The surface covered by this antibody Fv was a mostly helical face of the bacterial addiction module antitoxin RelB, together with a short loop and a neighbouring strand. It mixed exposed hydrophobic side chains with charged ones, including several arginines.

Target sequence: MGMRYVISLHHIVTTRDIPKLDAFWRHTIRDGIREKLASKPELYGKPLRNTLKGCWGLRVGDYRVIYKIETSSVRIIAVIHRSRGYGEVASRV

Starting Fv: VH: QVQLVQSGAEVKKPGASVKVSCKASGYTFTDYDINWVRQAPGQGLEWMGEILPEDFPPYYDEKFQGRVTMTRDTSISTAYMELSRLRSDDTAVYYCAREKVGDGFYFDYWGQGTTVTVSS VL: DIQMTQSPSFLSASVGDRVTITCRASQSRSEYSAWYQQKPEKAPKRLIYKLTTLQSGVPSRFSGSGSGTEFTLTISSLQPEDFATYYCQQLAGKSLTFGQGTKLEIK

The two are predicted to dock like this:
């Protein structure tokens, strides 16, 4: 059994990003975070560059989950539709 | 054996609150969402919201936003639903139901239901 | 608002009949639908999920089908224990939504 990370969510993720989703994507994204990022966040995601250096991205269908990996936790920074740029995410880091 | 056992019937006056419990057994509590569904007398099923066992906040249907609070205590495998500012049209049977995380939107086991009666 | 319409609202049928209950939703999400059976004074029981998957222990006379915004529950040969109320379920915007129900009575 490998180590599991504790998931934490940026307050804008809980108050804005997730509440905007329809039920299908809300469930699918939560499942992806729980199954992939809590177990092996470096395996399933990709490191990001430039303004998001130090962050990682996971693709879930039409969405990207932006996160940071910490010692025993994975901090979810944003959940954004793939058609949107990363610009507003930097202010949450 | 999978079981969801709910707290007993409640009689409340308008303006009060009710808190219904749902104790799970026979499975790994953290592998499933708990959903709350109510049914007014002679009426159909109405979804109220969902709560994951940990890490994620509950999500409430817009009809109940501001009046409902869903919580859980993972140490005793129990979920709770509290509805405040009760009115007569909140009279219903309240069910908890589980939904496997990662496997869809479907409720495979339901609690026995808790009758809440709101009357003067 | 997003609405799900279940028809018929009630159905009177004889043992041995083939019956069909239909739900229509405003979103094309039928592949994520389910059907529940409820008998008086009892909690609902899942019959069908993922549109066509039969719940373990449910007789094969029950089947689900559909595509897009419309999906159906079929009972191929009605049995005495099948008299109950049936509910469809689907995703509806940000919520999980049930149809209004179909009460199936013996003729």
């Amino acid at each position: 059994m490998g180590m599991r990370y504790v998931i934490s969510l940026h307050h804008i993720v809980t108050t804005r990003d997730i509440p905007k989703l329809d039920a299908f994507w809300r469930h699918t994204i939560r499942d992806g975070i729980r199954e992939k990022l809590a177990s092996k966040p470096e395996l399933y995601g990709k490191p990001l560059r430039n303004t998001l250096k130090g962050c990682w991205g996971l693709r879930v269908g039409d969405y990207r989950v932006i996160y940071k990996i910490e010692t025993s936790s994975v901090r979810i920074i944003a959940v954004i539709h793939r058609s949107r740029g990363y610009g507003e995410v930097a202010s949450r880091v | 054996q999978v079981q969801l056992v709910q707290s007993g019937a409640e009689v409340k006056k308008p303006g009060a609150s009710v808190k219904v419990s749902c104790k799970a057994s026979g499975y790994t509590f953290t592998d499933y969402d708990i959903n709350w569904v109510r049914q007014a007398p002679g009426q159909g099923l109405e979804w109220m919201g969902e709560i994951l066992p940990e890490d994620f906040p509950p999500y409430y249907d817009e009809k109940f936003q501001g009046r409902v609070t869903m919580t859980r205590d993972t140490s005793i495998s129990t979920a709770y639903m509290e509805l405040s500012r009760l009115r007569s049209d909140d009279t219903a049977v309240y069910y908890c139901a589980r939904e496997k995380v990662g496997d869809g939107f479907y409720f495979d086991y339901w609690g026995q239901g808790t009758t809440v009666t709101v009357s003067s | 608002d997003i609405q799900m319409t279940q028809s018929p609202s009630f159905l009177s049928a004889s043992v041995g009949d083939r019956v069909t209950i239909t739900c229509r939703a405003s979103q094309s999400r039928s592949e994520y639908s389910a059907w529940y059976q409820q008998k008086p004074e009892k909690a609902p029981k899942r019959l069908i999920y993922k549109l066509t998957t039969l719940q373990s222990g449910v007789p094969s006379r029950f089947s689900g089908s559909g595509s897009g915004t419309e999906f159906t529950l079929t009972i191929s040969s009605l049995q005495p224990e099948d008299f109950a109320t049936y509910y469809c379920q689907q995703l509806a915007g940000k919520s999980l939504t049930f149809g209004q129900g179909t009460k199936l009575e013996i003729k």

Numbering runs sequentially along each chain; binder residues are marked VH or VL, and all others belong to the target. Every structure and binding outcome here was computed, and none was measured.

In the starting model, CDR-H2 lay against Ile7, Leu9, Thr14 and Ile33, while acidic VH residues paired with Arg26 and Arg30. CDR-H3 followed the helix from Phe24 to Arg34, and VL met the stretch from Pro19 to Arg26. Each round was built on, and compared with, the best design so far, called the parent.

## Round 1: VL 32 and 94

The VL Tyr32→Val/VL Lys94→Val variant was predicted to bind far worse. In the parent, VL Tyr32 rested on Phe24, while VL Lys94 lay against Lys20 and hydrogen-bonded to the Pro19 backbone and, through its own backbone, to Arg26. The variant could not be placed reliably on the target, so contacts could not explain the loss.

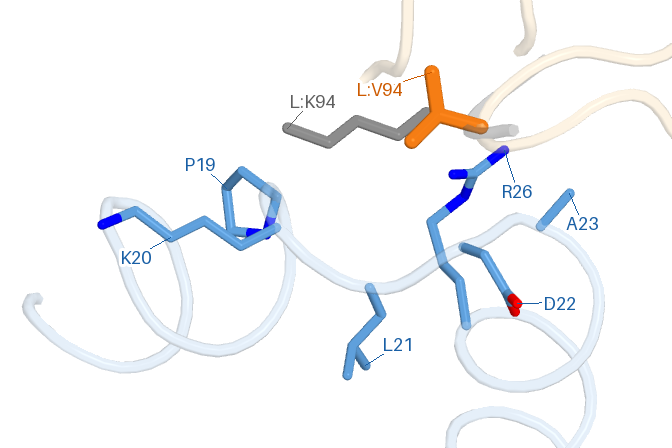
VL Lys94→Val, with the old side chain gray, the new one orange, and target Pro19 to Ala23 and Arg26 blue. Here and below, any dashes link polar atoms that lie close in one sampled model; the text follows the consensus of the predictions, so the two can differ.

## Round 2: VL 94 and 96

Next came VL Lys94→Ile/VL Leu96→Trp, which greatly worsened predicted binding. Again no dependable complex emerged. Isoleucine, like valine, branches near the backbone and may have distorted CDR-L3. Alternatively, tryptophan may have been too large where VL Leu96 had only grazed Ala23.

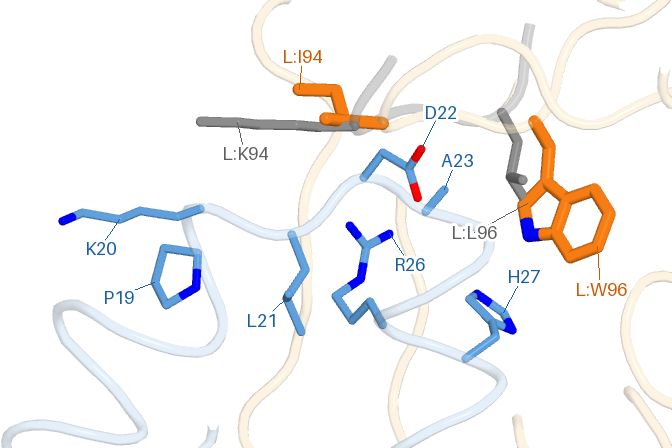
VL Lys94→Ile/VL Leu96→Trp beside target Pro19 to Ala23, Arg26 and His27.

## Round 3: VL 32

Once VL Tyr32→Gly was made, the binder was expected to grip the target more tightly, and this variant became the parent. Glycine gave up the ring's contact with Phe24, but VL Glu31 now met Phe24 and VH Phe105 reached Ala23. Removing the bulky ring may have let the surrounding loops settle closer.

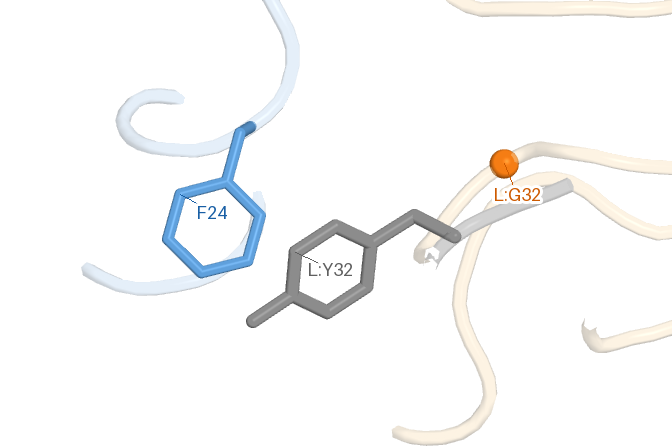
VL Tyr32→Gly beside target Phe24.

## Round 4: VH 105 and VL 95

The model said VH Phe105→Gln/VL Ser95→Met greatly weakened the interface. The CDR-H3 phenylalanine had covered Ala23 and His27. Glutamine stayed against His27 and added a hydrogen bond, but left Ala23, and VH Glu50 no longer pressed against His27. VL 95 only brushed Ala23 as either residue, so lost aromatic packing seemed the likelier cause, though it was not isolated.

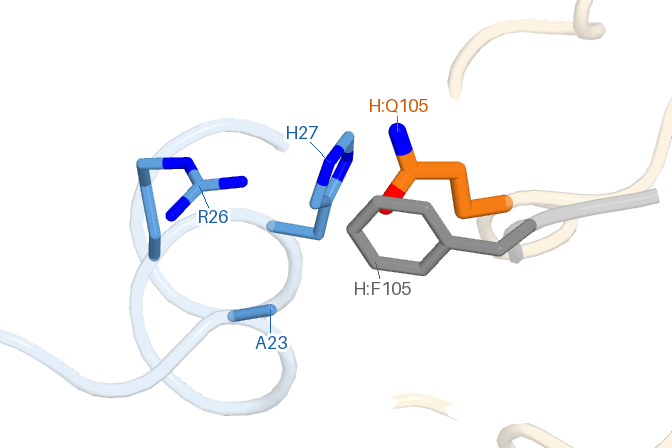
VH Phe105→Gln with target Ala23, Arg26 and His27.

## Round 5: VH 57

VH Pro57→Asp, compared with the parent, was predicted to reduce affinity sharply. Both residues touched Thr14, and the variant even gained a salt bridge from VH Glu50 to Arg30 and contact between VH Phe56 and Arg34. The contacts did not explain the loss; perhaps proline held CDR-H2 in shape, or a charge was costly to bury there.

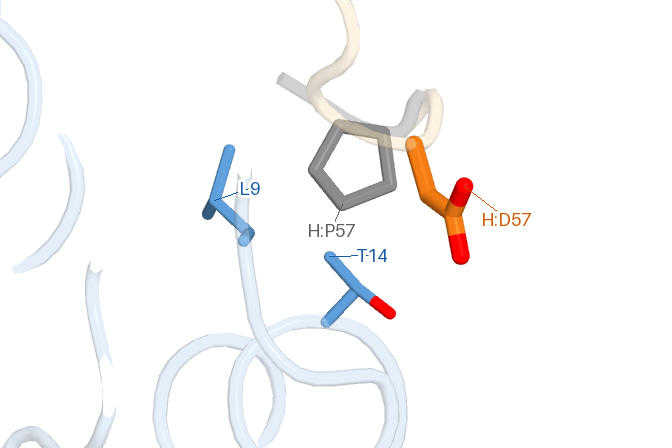
VH Pro57→Asp near target Leu9 and Thr14.

## Round 6: VH 55 and VL 91

The VH Asp55→Pro/VL Leu91→Pro variant bound better in the model, and both changes were carried forward. VH Asp55 had only skimmed Ile7 and Leu9, whereas proline nestled against both, plausibly suiting that hydrophobic strand better than a carboxylate. VL Pro91 kept the leucine's contact with Phe24 and added Ala23, which VH Phe105 released. VH Asp33 switched from Arg30 to Arg34, and VH Glu50 paired with Arg30. Neither proline could be credited alone.

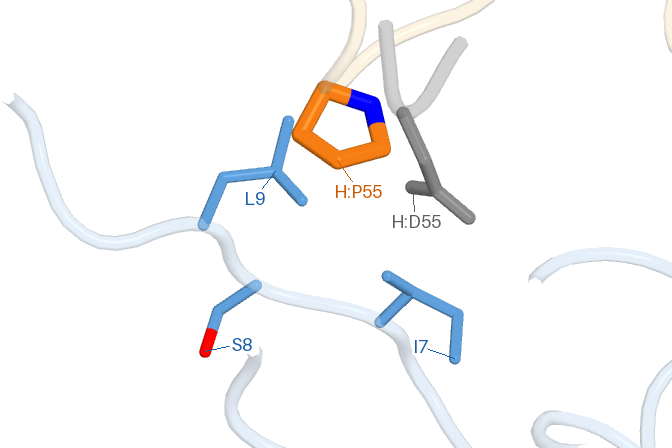
VH Asp55→Pro with target Ile7, Ser8 and Leu9.

## Round 7: VH 99 and VL 94

Next came VH Glu99→Ala/VL Lys94→Asn, which improved predicted binding and gave the new parent. Alanine lost the glutamate's hydrogen bond to His27, and asparagine left Lys20 while keeping the backbone bond to Arg26. Elsewhere, Arg34 gained a hydrogen bond with the VH Thr30 backbone and a salt bridge with VH Asp31, and VH Asp33 returned to Arg30 in place of VH Glu50. Since both changed sites shed contacts, the benefit may have been indirect.

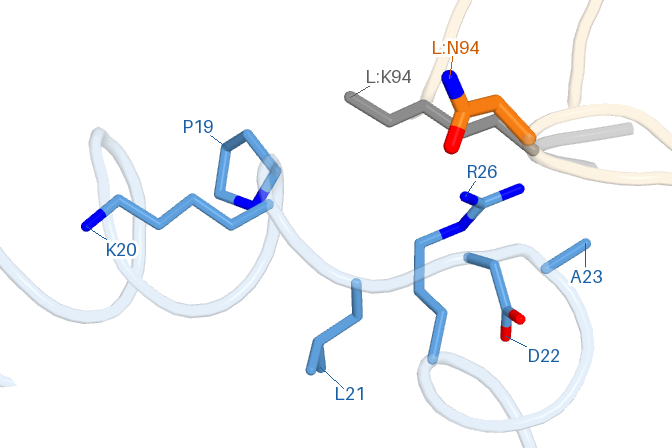
VL Lys94→Asn beside target Pro19 to Ala23 and Arg26.

## Round 8: VH 101 and 102

With VH Val101→Ala/VH Gly102→Ser in place, the binder was expected to hold the target more loosely than the parent did. Valine had spanned Arg30 and Arg34, but alanine reached only Arg34. Serine touched Glu35 and lacked the glycine's backbone hydrogen bond to Asp31. The salt bridges from VH Asp31 and VH Asp33 also disappeared, suggesting a poorer fit along the helix.

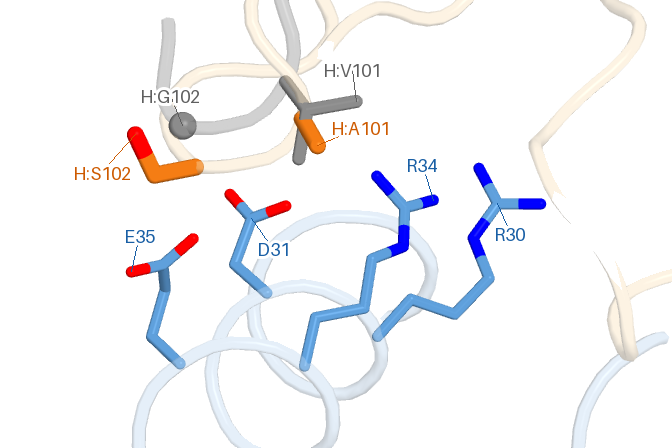
VH Val101→Ala/VH Gly102→Ser with target Arg30, Asp31, Arg34 and Glu35.

## Round 9: VH 59 and VL 94

According to the model, VH Tyr59→Glu/VL Asn94→Trp severely weakened the interface. Glutamate kept the tyrosine's contact with Arg26 and formed salt bridges with Arg26 and Arg30, while tryptophan kept the backbone bond and leaned on Pro19 and Arg26. However, VH Thr30 and VH Asp31 let go of Arg34, and VH Asp33 moved there from Arg30. That rearrangement, or the cost of burying another charge, may have outweighed the gains.

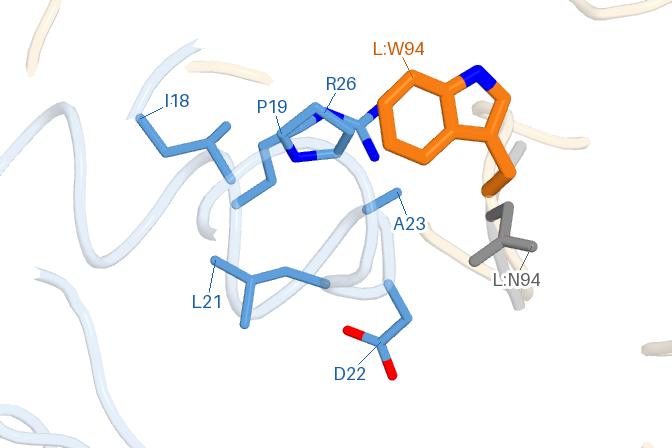
VL Asn94→Trp among target residues including Ile18, Pro19 and Arg26.

## Round 10: VH 55 and VL 29

Relative to the parent, VH Pro55→Gln/VL Arg29→Tyr was predicted to lower affinity greatly. The changes removed the proline lying on Ile7 and Leu9 and the arginine that paired with Asp22 and flanked Phe24. Either loss could have mattered, but the variant's placement was too uncertain to interpret.

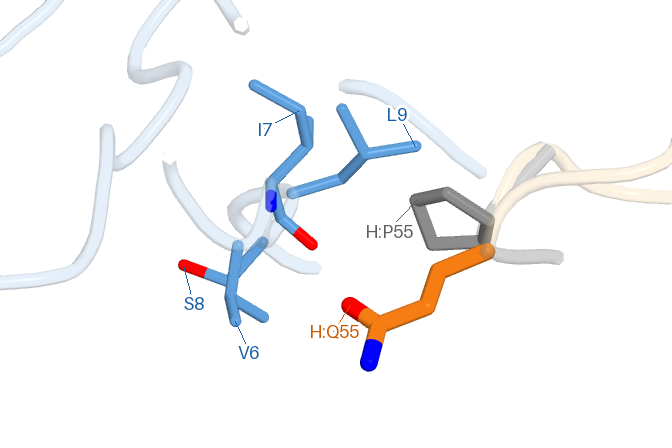
VH Pro55→Gln beside target Val6 to Leu9.

## Round 11: VH 30 and VL 94

The VH Thr30→Tyr/VL Asn94→Phe variant was predicted to bind about equally, and the parent was retained. Both positions kept their backbone hydrogen bonds, to Arg34 and Arg26 respectively. Tyrosine added packing against Arg34, and phenylalanine against Lys20, Leu21 and Asp22, without evident net benefit.

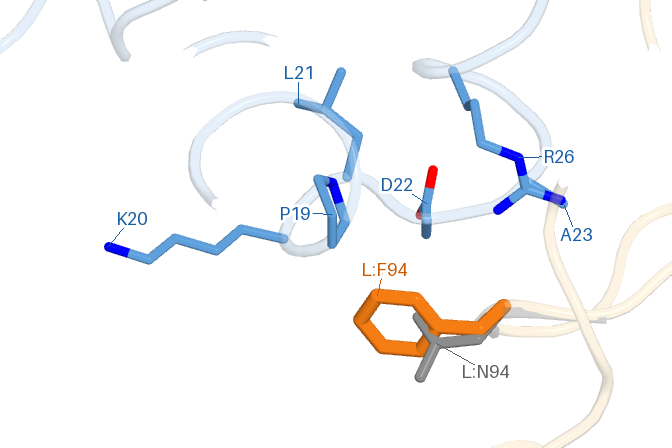
VL Asn94→Phe beside target Pro19 to Ala23 and Arg26.

## Round 12: VH 56 and VL 29

This round brought VH Phe56→Leu/VL Arg29→Leu, which made computed binding much worse. VH Phe56 had sat among Leu9, Arg30 and Ile33; leucine kept only Arg30 of these and touched Ile18. VL Leu29 made no lasting contact, giving up both Asp22 and Phe24. Either change could have accounted for the drop.

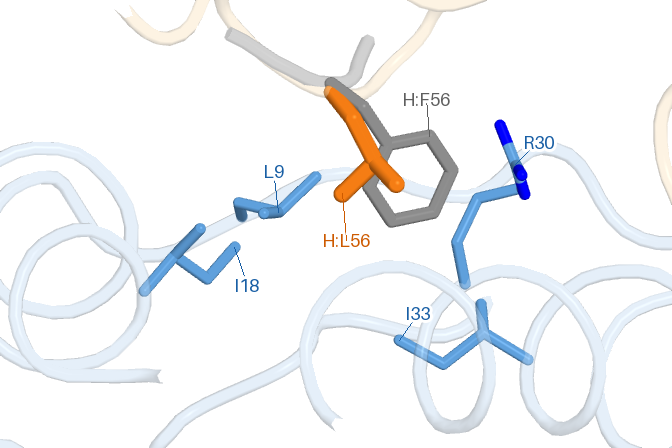
VH Phe56→Leu with target Leu9, Ile18, Arg30 and Ile33.

## Round 13: VH 56

Once VH Phe56→His was made, the predicted grip was far looser than the parent's. Histidine still met Arg30 and Ile33 but missed Leu9, and VH Pro57 lost Ile18. A new hydrogen bond from VL Gln27 to Asp22 did not compensate. The smaller, more polar ring apparently suited this hydrophobic patch poorly.

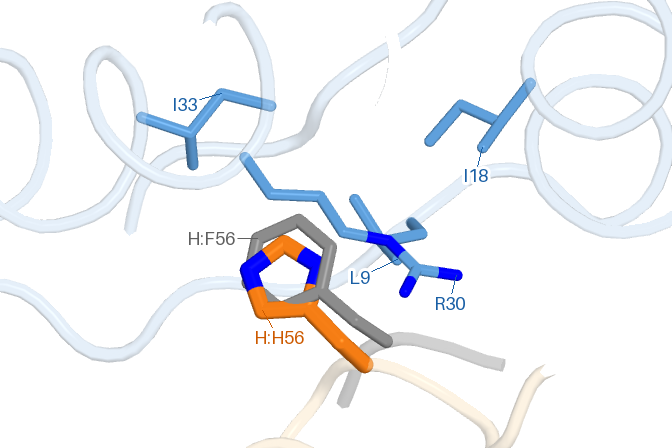
VH Phe56→His with target Leu9, Ile18, Arg30 and Ile33.

## Round 14: VH 102 and VL 96

The model indicated that VH Gly102→Tyr/VL Leu96→Glu left the interface much weaker. Tyrosine lay against Glu35 and hydrogen-bonded to it, but, as with serine, the backbone bond to Asp31 and the salt bridge from VH Asp31 to Arg34 were lost. VL Glu96 hydrogen-bonded to His27, which leucine had scarcely reached. Losing glycine's backbone freedom or burying the glutamate might each have been costly.

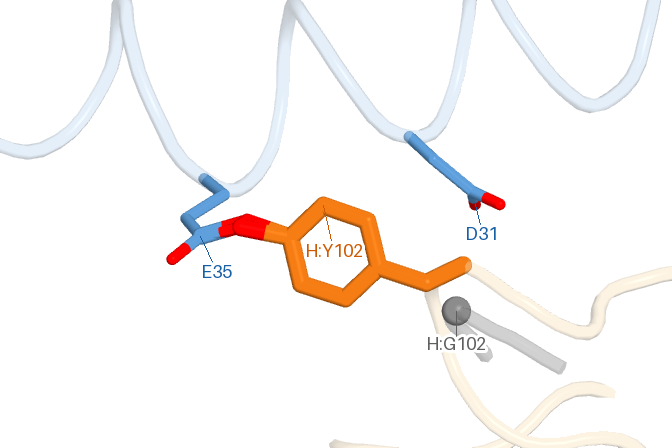
VH Gly102→Tyr near target Asp31 and Glu35.

## Round 15: VH 56

VH Phe56→Ala, set against the parent, was predicted to reduce affinity steeply. Alanine touched Arg30 but reached neither Leu9 nor Ile33. All the replacements tried here had lost Leu9, suggesting that a large hydrophobic ring was needed to span strand and helix.

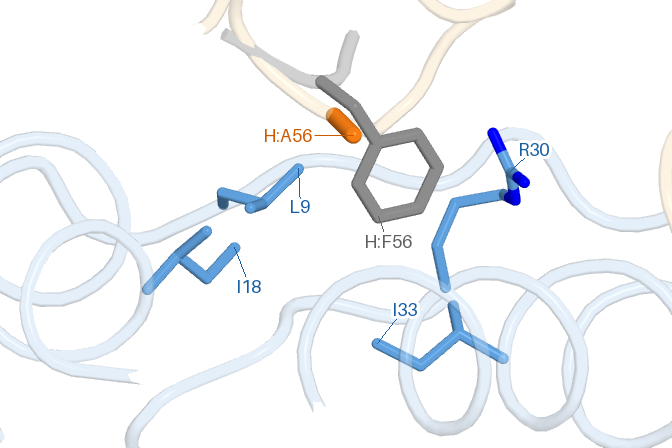
VH Phe56→Ala with target Leu9, Ile18, Arg30 and Ile33.

## What the predictions favored

The best design was the round 7 variant, predicted to bind far better than the start. It carried VH Asp55→Pro/VH Glu99→Ala/VL Tyr32→Gly/VL Leu91→Pro/VL Lys94→Asn.

Final Fv: VH: QVQLVQSGAEVKKPGASVKVSCKASGYTFTDYDINWVRQAPGQGLEWMGEILPEPFPPYYDEKFQGRVTMTRDTSISTAYMELSRLRSDDTAVYYCARAKVGDGFYFDYWGQGTTVTVSS VL: DIQMTQSPSFLSASVGDRVTITCRASQSRSEGSAWYQQKPEKAPKRLIYKLTTLQSGVPSRFSGSGSGTEFTLTISSLQPEDFATYYCQQPAGNSLTFGQGTKLEIK

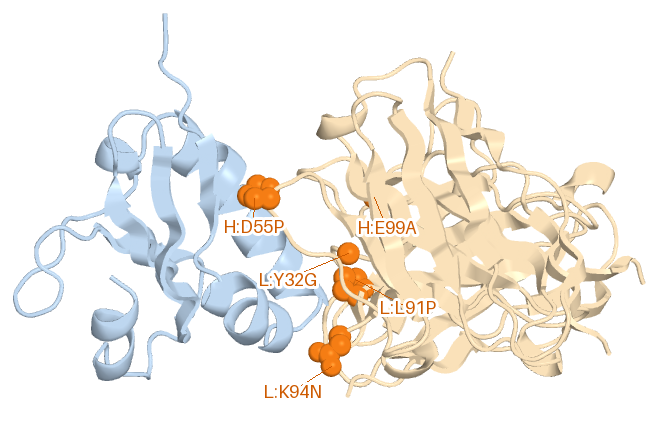
The final complex, with the target pale blue, the binder pale orange and side chains differing from the start as orange spheres.

The predictions favored a nonpolar CDR-H2 over Ile7, Leu9, Thr14, Ile18 and Ile33. Single changes supported VH Phe56 and VH Pro57, and paired changes supported VH Pro55. Along the helix, acidic VH Asp31, VH Asp33 and VH Glu50 met Arg34, Arg30 and Arg26. Paired changes also argued for keeping hydrophobic VH Val101, flexible VH Gly102, and aromatic VH Tyr59 and VH Phe105.

Near Asp22 and Phe24, the favored arrangement was a positive VL Arg29 with compact VL Gly32 and VL Pro91. The backbones of VL Gly93 and VL Asn94 bonded to Ala23 and Arg26, and phenylalanine also appeared tolerable at VL 94.

The predictions disfavored smaller or polar residues at VH 56 and aspartate at VH 57. Less certainly, they disfavored side chains at VH 102 and valine or isoleucine at VL 94. Extra salt bridges or hydrogen bonds were no guarantee of better predicted binding, particularly when existing packing or backbone bonds were lost.